# A Nanobody Against a RidA Family Protein: What Improves the Interface?

The target is a RidA family protein from Vibrionaceae, and the sequence shown may be one domain of it. Proteins of this family are best known for clearing reactive enamine and imine intermediates. The binder is a nanobody, a single antibody domain that meets its target mainly through three loops, CDR1, CDR2 and CDR3. Residues in both chains are numbered sequentially along the sequences shown.

Target sequence: MIKTISPMGRYSKAKIVNGTVYLCGQFSTDLTLDVKGQSDNTFAQVDALLAECGVDKSKILSIMVHLNDIANDYAAFNEAYDAWIAGDEAPVRTCVEAKMFSEQCLVELTIIATQE

Starting nanobody: QVQLVESGGGSVQAGGSLRLSCVASGDIKFIMEMGWFRQAPGKEREGVAALQVIYENTYYADSVKGRFTVSLDNAKNTVYLQMNSLKPEDTALYYCAAGLTLKESLLKPEDVDYWGQGTQVTVSA

Folding the sequences together gives this model.
């Protein structure tokens, strides 16, 4: 059975099926922040949504990282990321450059987690 | 800075319709939510309808749900409020609002970063 968290018209915030948790794209709620600020805000959004799904960041399997400007922001993003993931085994990760819905969006994460 | 300019207010008989427009200009690329508030004489300013810019998810106060529709025209940087089946209790000064932070409800005044000057809506019995 597929469980849906917060259907929102064009998308759901999360889907859960067969012990696997799929999150919608995660990005900062405040695009005026620099890359460190947007990263920290994004991680807070992920933490909150995972909690809503009954899990936490230790259950993340996979993260696709999208950066607006990987050449200039990779180091600063990784500093924030490493602080956030500290204390957990790191998930599998891909980090790429992409244009998001707004040029002001510096970071977007695609996350798959497990209930296990 | 963001400027918000409302139009479309006026007087109408109960059961009628009005469409409000709000044009945003300035540093609008950071706007995450837009919406409408209203203030009747002697009352607190209250959230009416709002939408999130990215997905155009909409949310409404219970008192207007089913009668009012908020929408966005990104090409014109314009948010609309279509008000149908108007009642005398909808009489108020209507304000356009914009937020720089994505919230699940831009219906609380403390979450608003920019206000328009307001447009009067008067609904007679």
């Amino acid at each position: 059975m597929i469980k849906t968290i917060s259907p929102m018209g064009r998308y759901s915030k999360a889907k859960i099926v067969n012990g696997t948790v799929y999150l919608c794209g995660q990005f900062s709620t405040d695009l005026t922040l620099d890359v460190k600020g947007q990263s920290d805000n994004t991680f807070a959004q992920v933490d909150a949504l995972l909690a809503e799904c009954g899990v936490d960041k230790s259950k993340i399997l996979s993260i696709m990282v999208h950066l607006n400007d990987i050449a200039n922001d990779y180091a600063a993003f990784n500093e924030a990321y490493d602080a956030w993931i500290a204390g957990d085994e790191a998930p599998v990760r891909t980090c790429v450059e992409a244009k998001m819905f707004s040029e002001q969006c510096l970071v977007e994460l695609t996350i798959i987690a497990t209930q296990e | 800075q963001v400027q918000l300019v409302e139009s479309g207010g006026g007087s109408v008989q109960a059961g009628g319709s009005l469409r409000l427009s709000c044009v945003a200009s300035g540093d609008i690329k950071f706007i995450m939510e837009m919406g409408w508030f209203r203030q009747a004489p002697g009352k607190e300013r209250e959230g009416v309808a709002a939408l999130q810019v990215i997905y155009e998810n909409t949310y409404y106060a219970d008192s207007v749900k089913g009668r009012f529709t908020v929408s966005l025209d990104n090409a014109k940087n314009t948010v609309y409020l279509q008000m149908n089946s108007l009642k005398p209790e909808d009489t108020a000064l209507y304000y356009c609002a914009a937020g720089l932070t994505l919230k699940e409800s831009l219906l609380k005044p403390e979450d608003v970063d920019y206000w328009g000057q307001g447009t009067q809506v008067t609904v007679s019995a």

The site on the target is mostly loops. It offers greasy or aromatic surface (Met8, Tyr11, Phe27, Leu31, Phe101), polar residues (Ser28, Thr29, Thr32, Ser102, Gln104) and charges (Arg10, Lys13, Asp30). In the starting model, CDR1 of the nanobody uses Lys29 against target Gln104, Phe30 against Leu31, Thr32 and Gln104, and Met32 against Thr29 and Leu31. In CDR2, Ile54 meets Phe27 and Phe101, while Tyr55 meets Tyr11 and Phe27. In CDR3, Thr101 and Leu102 meet Thr29; Leu102 also covers Phe27 and shares a backbone-to-backbone hydrogen bond with Thr29, and Glu104 forms a salt bridge with Lys13.

Structures and outcomes alike are computed, not measured: a structure prediction model scores each interface, and each effect comes from comparing those scores. Each mutant is compared with the current lead, which at first is the starting nanobody.

## Phe30→Leu/Leu100→Glu/Thr101→Tyr

What happens when CDR1 swaps an aromatic ring for a smaller aliphatic chain at 30, while CDR3 gains a negative charge at 100 and a large ring at 101?

Result: The mutant underperforms in silico, and the lead stays as it is. Phe30 had covered Leu31, Thr32 and Gln104 of the target, Thr101 had rested on Thr29, and Leu100 had only grazed Thr29. The model cannot place the mutant reliably, so no new contacts can be read. Losing the ring at 30 may contribute, but the three substitutions are not separated.

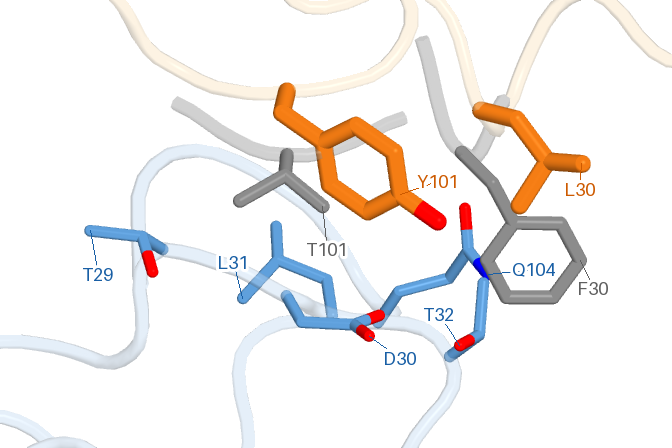
Close-up of Phe30→Leu and Thr101→Tyr near target residues Thr29, Asp30, Leu31, Thr32 and Gln104, with the old side chain in gray, the new one in orange and the target's residues in blue. Here and below, any dashes link polar atoms that lie close in one sampled model; a bond that most other predictions lack is treated as absent in the text.

## Asn57→Val/Leu102→Ser/Glu104→Leu

Can CDR2 trade a polar side chain for a greasy one at 57, while CDR3 does the reverse at 102 and gives up its acid at 104?

Result: Predicted affinity is lower, and the substitutions are not kept. In the lead, Leu102 covers Phe27 and Thr29 of the target, Glu104 pairs with Lys13, and Asn57 lightly meets Met8 and Tyr11. The mutant has no dependable modelled position. A plausible reason is that leucine at 104 carries no charge to pair with Lys13, although the shares of the three changes remain unknown.

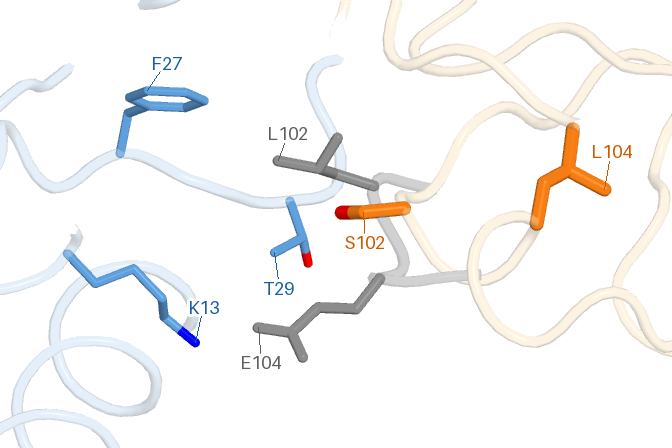
Close-up of Leu102→Ser and Glu104→Leu, laid onto the earlier design's pose, with target residues Lys13, Phe27 and Thr29.

## Lys29→Thr/Tyr55→Lys/Asn57→Phe

Does it help to shorten a charged CDR1 side chain at 29 while, in CDR2, a positive charge replaces a ring at 55 and a ring replaces an amide at 57?

Result: This mutant also underperforms in silico, leaving the lead unchanged. Before the change, Lys29 lies against target Gln104, Tyr55 against Tyr11 and Phe27, and Asn57 makes slight contact with Met8 and Tyr11. The new arrangement is too uncertain to interpret. Lysine at 55 would bring positive charge close to Arg10, which may be unfavorable, but no single change can be blamed.

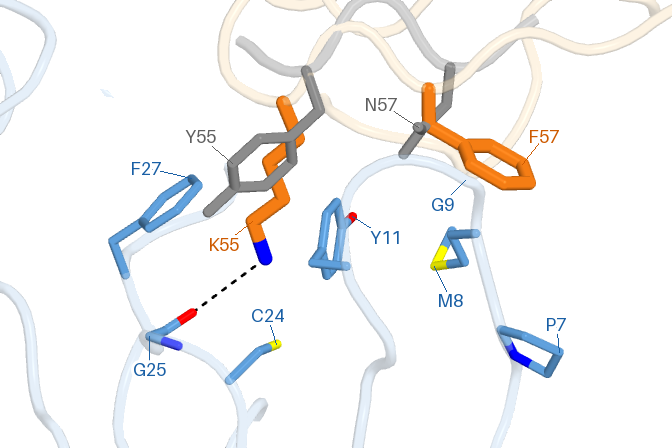
Close-up of Tyr55→Lys and Asn57→Phe near target residues Pro7, Met8, Gly9, Tyr11, Cys24, Gly25 and Phe27.

## Phe30→Tyr/Ile54→Val/Tyr59→Phe

What do three conservative substitutions do: a hydroxyl added at 30 in CDR1, and in CDR2 a slightly smaller aliphatic side chain at 54 and a hydroxyl removed at 59?

Result: The mutant outperforms the lead in silico and takes its place. Tyr30 keeps the contacts of Phe30 with Leu31, Thr32 and Gln104, and Val54 keeps those of Ile54 with Phe27 and Phe101. The visible gain is at 59, where tyrosine had no steady contact with the target and phenylalanine now rests on Met8. Greasy contact there may help, though the three changes were made together.

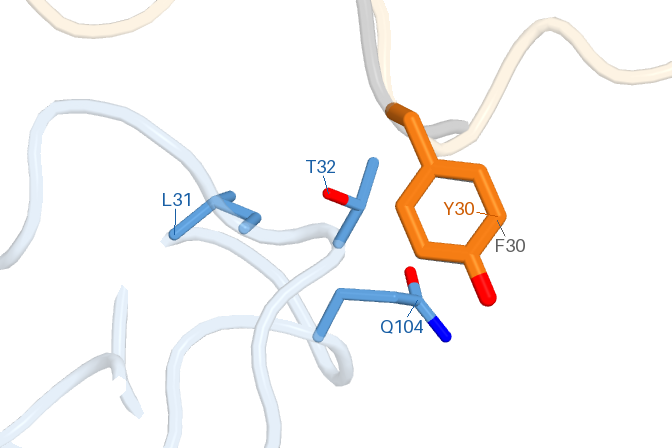
Close-up of Phe30→Tyr near target residues Leu31, Thr32 and Gln104.

## Met32→Leu/Tyr55→Phe

Are two more conservative changes tolerated, a branched aliphatic side chain for methionine at 32 in CDR1 and the loss of a hydroxyl at 55 in CDR2?

Result: Predicted affinity is far lower, so both are dropped. In the current lead, Met32 reaches Thr29, Leu31 and Phe101 of the target, and Tyr55 covers Tyr11 and Phe27. The mutant's pose is not trustworthy, and the earlier contacts do not explain why such mild changes should cost so much, or which one matters more.

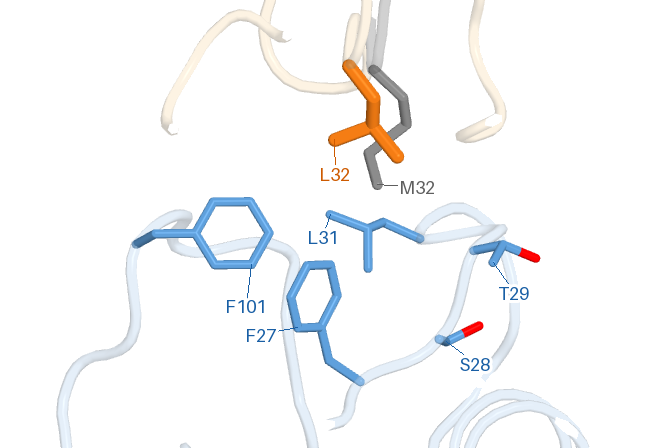
Close-up of Met32→Leu near target residues Phe27, Ser28, Thr29, Leu31 and Phe101.

## Asn57→Thr/Thr101→Lys

Could a smaller polar side chain at 57 in CDR2 work alongside a long, positively charged one at 101 in CDR3?

Result: It outperforms in silico, and this mutant becomes the current lead. Thr57 keeps the contact with Met8 but loses Asn57's hydrogen bond to Tyr11. Position 101 moves its contact from Thr29 to Asp30, whose negative charge suits lysine and may account for part of the gain. Nearby, the backbone of Tyr55 gains a hydrogen bond to Arg10, while Glu56 loses its salt bridge with that same residue. The pair was not split, so credit is shared.

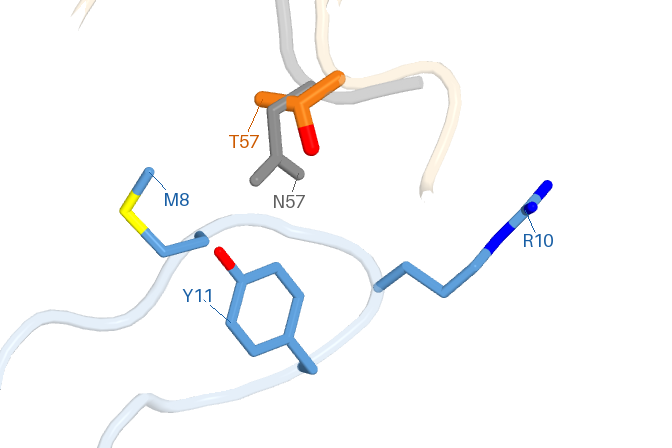
Close-up of Asn57→Thr near target residues Met8, Arg10 and Tyr11.

## Tyr30→His

With nothing else altered, can histidine replace tyrosine at 30 in CDR1?

Result: No; predicted affinity is lower, and Tyr30 stays. Histidine still touches Leu31, Thr32 and Gln104 of the target and even adds a hydrogen bond to Gln104. The contact list therefore does not account for the loss. One possible reason is that histidine's smaller, more polar ring suits Leu31 less well.

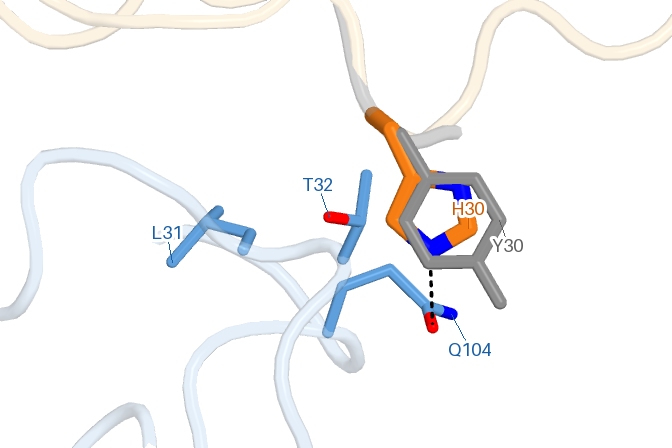
Close-up of Tyr30→His near target residues Leu31, Thr32 and Gln104.

## Leu102→Tyr

Would a large aromatic side chain at 102 in CDR3, carrying a hydroxyl, improve on leucine?

Result: The mutant underperforms in silico, so leucine remains. On paper it has more contacts, not fewer. Tyr102 keeps Phe27, Thr29 and the backbone hydrogen bond to Thr29, and adds a hydrogen bond to Tyr11. Elsewhere Met32 reaches Phe27, Lys101 forms a salt bridge with Asp30, and Glu104 meets Met8. These contacts do not explain the drop, a reminder that counting them is not enough.

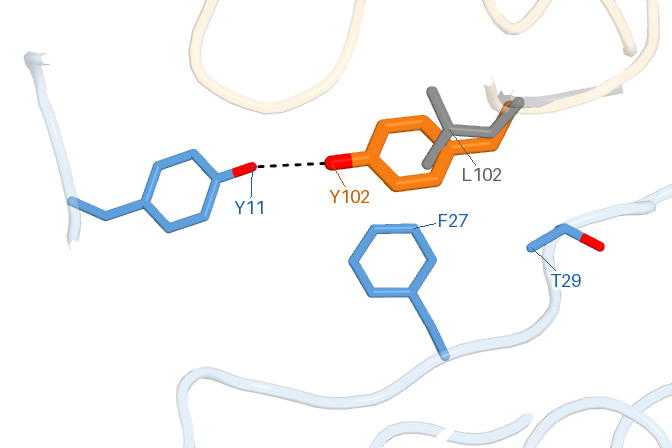
Close-up of Leu102→Tyr near target residues Tyr11, Phe27 and Thr29.

## Tyr30→Ser/Tyr55→Ile/Thr57→Leu

What if CDR1 loses its ring at 30, while CDR2 swaps a ring for an aliphatic side chain at 55 and threonine for leucine at 57?

Result: Predicted affinity falls by a wide margin, and the lead is unchanged. At stake are Tyr30's contacts with Leu31, Thr32 and Gln104, Tyr55's with Tyr11 and Phe27, and Thr57's with Met8. No reliable pose replaces them. Serine is too small to cover what tyrosine covers at 30, which probably hurts, but the other two changes may matter as well.

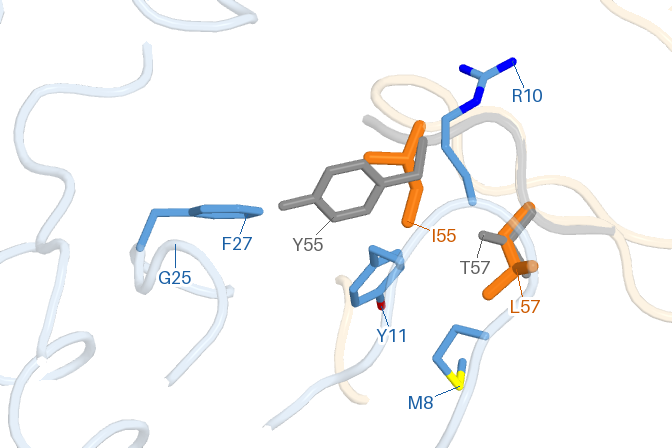
Close-up of Tyr55→Ile and Thr57→Leu, laid onto the earlier design's pose, with target residues Met8, Arg10, Tyr11, Gly25 and Phe27.

## Tyr55→His

Taken alone, does histidine suit position 55 in CDR2 better than tyrosine?

Result: Yes, the mutant outperforms in silico and is the new current lead. His55 still rests on target Tyr11, and its backbone keeps the hydrogen bond to Arg10, but the contact with Phe27 is gone. Nothing in these contacts explains the improvement. Because this is a single substitution, though, the predicted gain does belong to it.

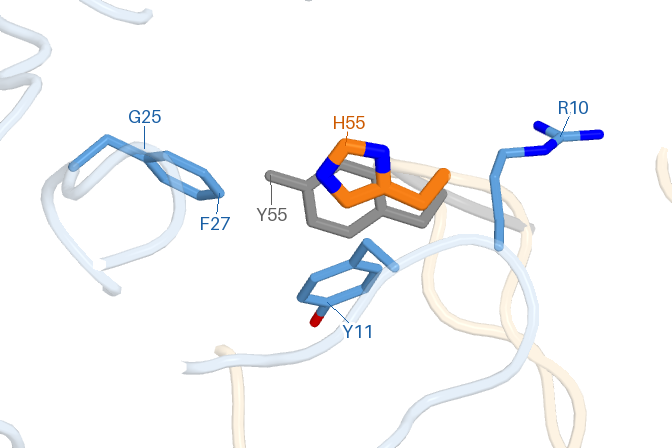
Close-up of Tyr55→His near target residues Arg10, Tyr11, Gly25 and Phe27.

## Tyr30→Met/Met32→Ile/Glu56→Arg/Leu102→Phe

How does the interface respond when CDR1 takes methionine at 30 and isoleucine at 32, CDR2 reverses its charge at 56, and CDR3 takes a ring at 102?

Result: This mutant underperforms by a large margin in silico, and none of it is kept. Three of the four positions carry substantial contacts in the lead: Tyr30 with Leu31, Thr32 and Gln104; Met32 with Thr29, Leu31 and Phe101; Leu102 with Phe27 and Thr29. Glu56 only skims Arg10, yet arginine there would set like charges near each other, a possible penalty. With no confident placement, the four effects cannot be told apart.

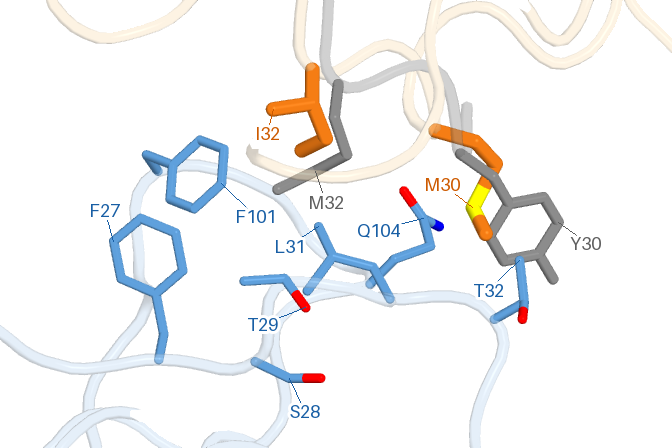
Close-up of Met32→Ile and Tyr30→Met near target residues Phe27, Ser28, Thr29, Leu31, Thr32, Phe101 and Gln104.

## Glu33→Arg/Glu104→Asp/Ser105→Thr/Lys108→Glu

None of these four positions has a steady target contact in the current lead. Can it gain from a charge reversal at 33 in CDR1, a shorter acid at 104, an extra methyl at 105 and another charge reversal at 108, the last three in CDR3?

Result: Predicted affinity is higher, and all four substitutions are carried forward. Asp104 now meets Met8 and forms a salt bridge with Lys13, a pairing the starting model had with Glu104 but the lead had lost. The side chain of Thr57 also gains a hydrogen bond to the backbone of Met8. Arg33, Thr105 and Glu108 still make no steady contact. The restored charge pair is a reasonable explanation, not an isolated one.

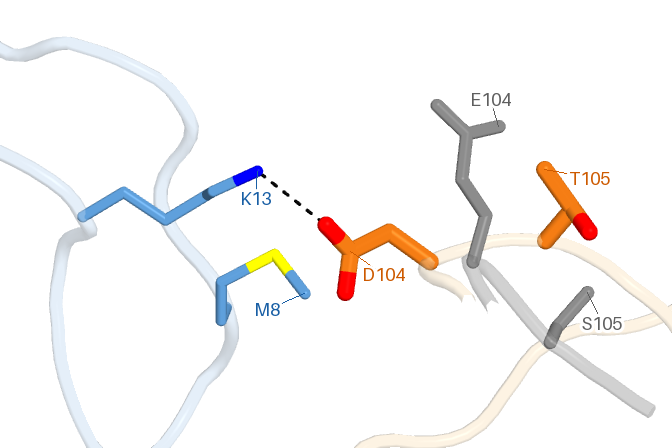
Close-up of Glu104→Asp and Ser105→Thr near target residues Met8 and Lys13.

## Tyr30→Gln/Phe59→Leu/Leu102→Lys

Can glutamine stand in for the ring at 30 in CDR1, leucine for the ring at 59 in CDR2, and lysine for leucine at 102 in CDR3?

Result: The mutant falls far short of the lead in silico and is set aside. Gln30 keeps Thr32 and Gln104 but loses Leu31, and Leu59 loses a faint contact with Met8. Lys102 keeps every listed contact of Leu102. Lys29 exchanges its packing on Gln104 for a backbone hydrogen bond to Ser102, and Met32 gains Phe27. Less greasy cover over Leu31 may be part of the cost, but the changes came together.

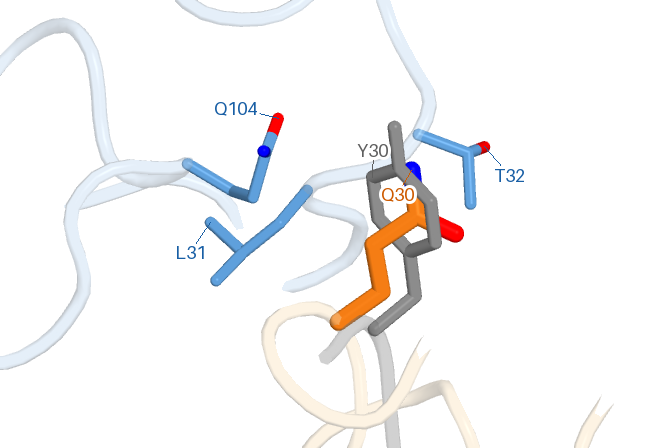
Close-up of Tyr30→Gln near target residues Leu31, Thr32 and Gln104.

## Tyr30→Asn/Met32→Gln/Lys101→Arg/Asp104→Glu

What follows when CDR1 becomes more polar at 30 and 32, while CDR3 keeps its charges but changes their side chains at 101 and 104?

Result: Predicted affinity is much lower, and the lead stands. Tyr30 and Met32 had covered Leu31 between them, Lys101 had met Asp30, and Asp104 had paired with Lys13. The model offers no firm replacement for any of this. Amide side chains suit a greasy surface poorly, which may explain some of the loss; the charge-conserving changes cannot be judged separately.

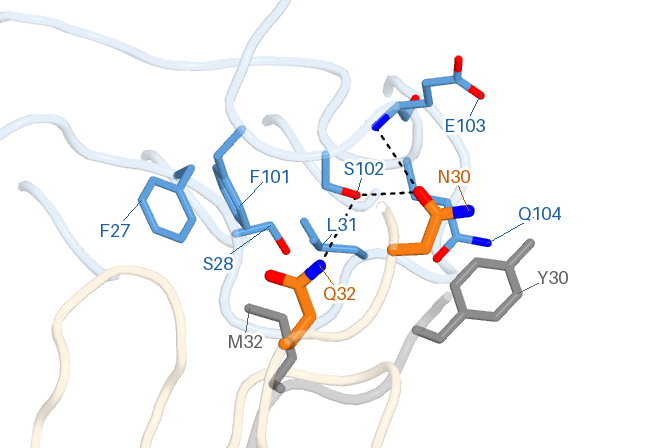
Close-up of Met32→Gln and Tyr30→Asn near target residues Phe27, Ser28, Leu31, Phe101, Ser102, Glu103 and Gln104.

## Met32→Asp

What does a negative charge do at 32 in CDR1 when everything else is held fixed?

Result: It underperforms in silico by a wide margin, so Met32 remains. Methionine touches Thr29, Leu31 and Phe101 of the target, and the aspartate version has no settled pose. A likely reason is that a charged side chain is a poor partner for Leu31 and Phe101. Here the loss belongs to one substitution.

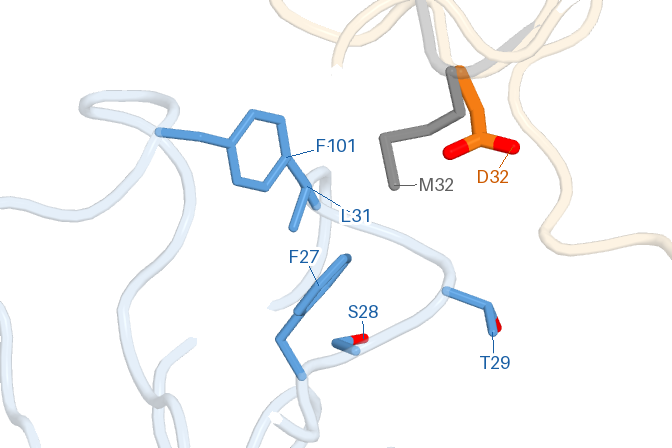
Close-up of Met32→Asp, laid onto the earlier design's pose, with target residues Phe27, Ser28, Thr29, Leu31 and Phe101.

## The Best Design

The overall best is the lead that gained Glu33→Arg/Glu104→Asp/Ser105→Thr/Lys108→Glu on top of the earlier accepted substitutions. It far outperforms the starting nanobody in silico, and its modelled interface is moderately confident.

Final nanobody: QVQLVESGGGSVQAGGSLRLSCVASGDIKYIMRMGWFRQAPGKEREGVAALQVVHETTFYADSVKGRFTVSLDNAKNTVYLQMNSLKPEDTALYYCAAGLKLKDTLLEPEDVDYWGQGTQVTVSA

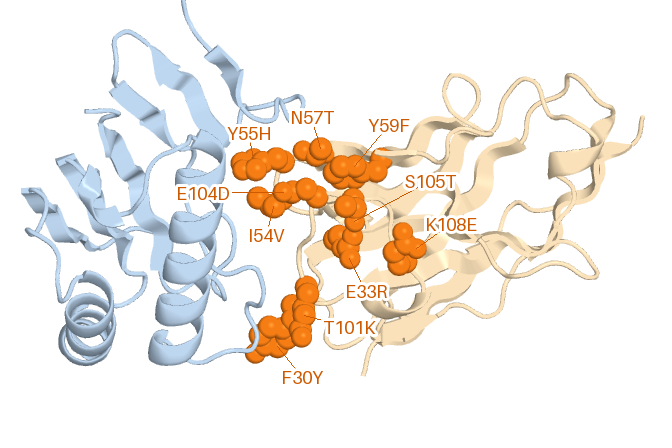
The whole final complex, with the target in pale blue, the binder in pale orange and the side chains that differ from the start as orange spheres.

## What This Target Wants From a Binder

The predictions favor a greasy center with charges placed around it. In CDR1, position 30 favors tyrosine, set over target Leu31, Thr32 and Gln104. Histidine alone is predicted to be worse, and leucine, serine, methionine, glutamine and asparagine all appear in losing combinations. Position 32 favors methionine against Leu31 and Phe101. Aspartate is the clear thing to avoid; leucine, isoleucine and glutamine also fare badly, but never alone. Lys29 is best left in place, on the weaker evidence of one combined mutant.

In CDR2, Val54 covers Phe27 and Phe101, and Phe59 is accepted near Met8, though neither was tested alone. Position 55 favors histidine on single-substitution evidence, for reasons the contacts leave open. Position 57 accepts a small polar threonine beside Met8, while valine, phenylalanine and leucine appear only in losing groups.

In CDR3, leucine at 102 is the choice to keep: tyrosine alone is predicted to be worse despite its added contacts, and serine, phenylalanine and lysine lose in company. Lysine at 101 suits Asp30, and an acid at 104 suits Lys13, with aspartate in the best design. Both rest on combined changes, so they are sensible defaults, not proven rules. Above all, the predictions advise against putting charge into the greasy center, and against trusting a longer contact list on its own.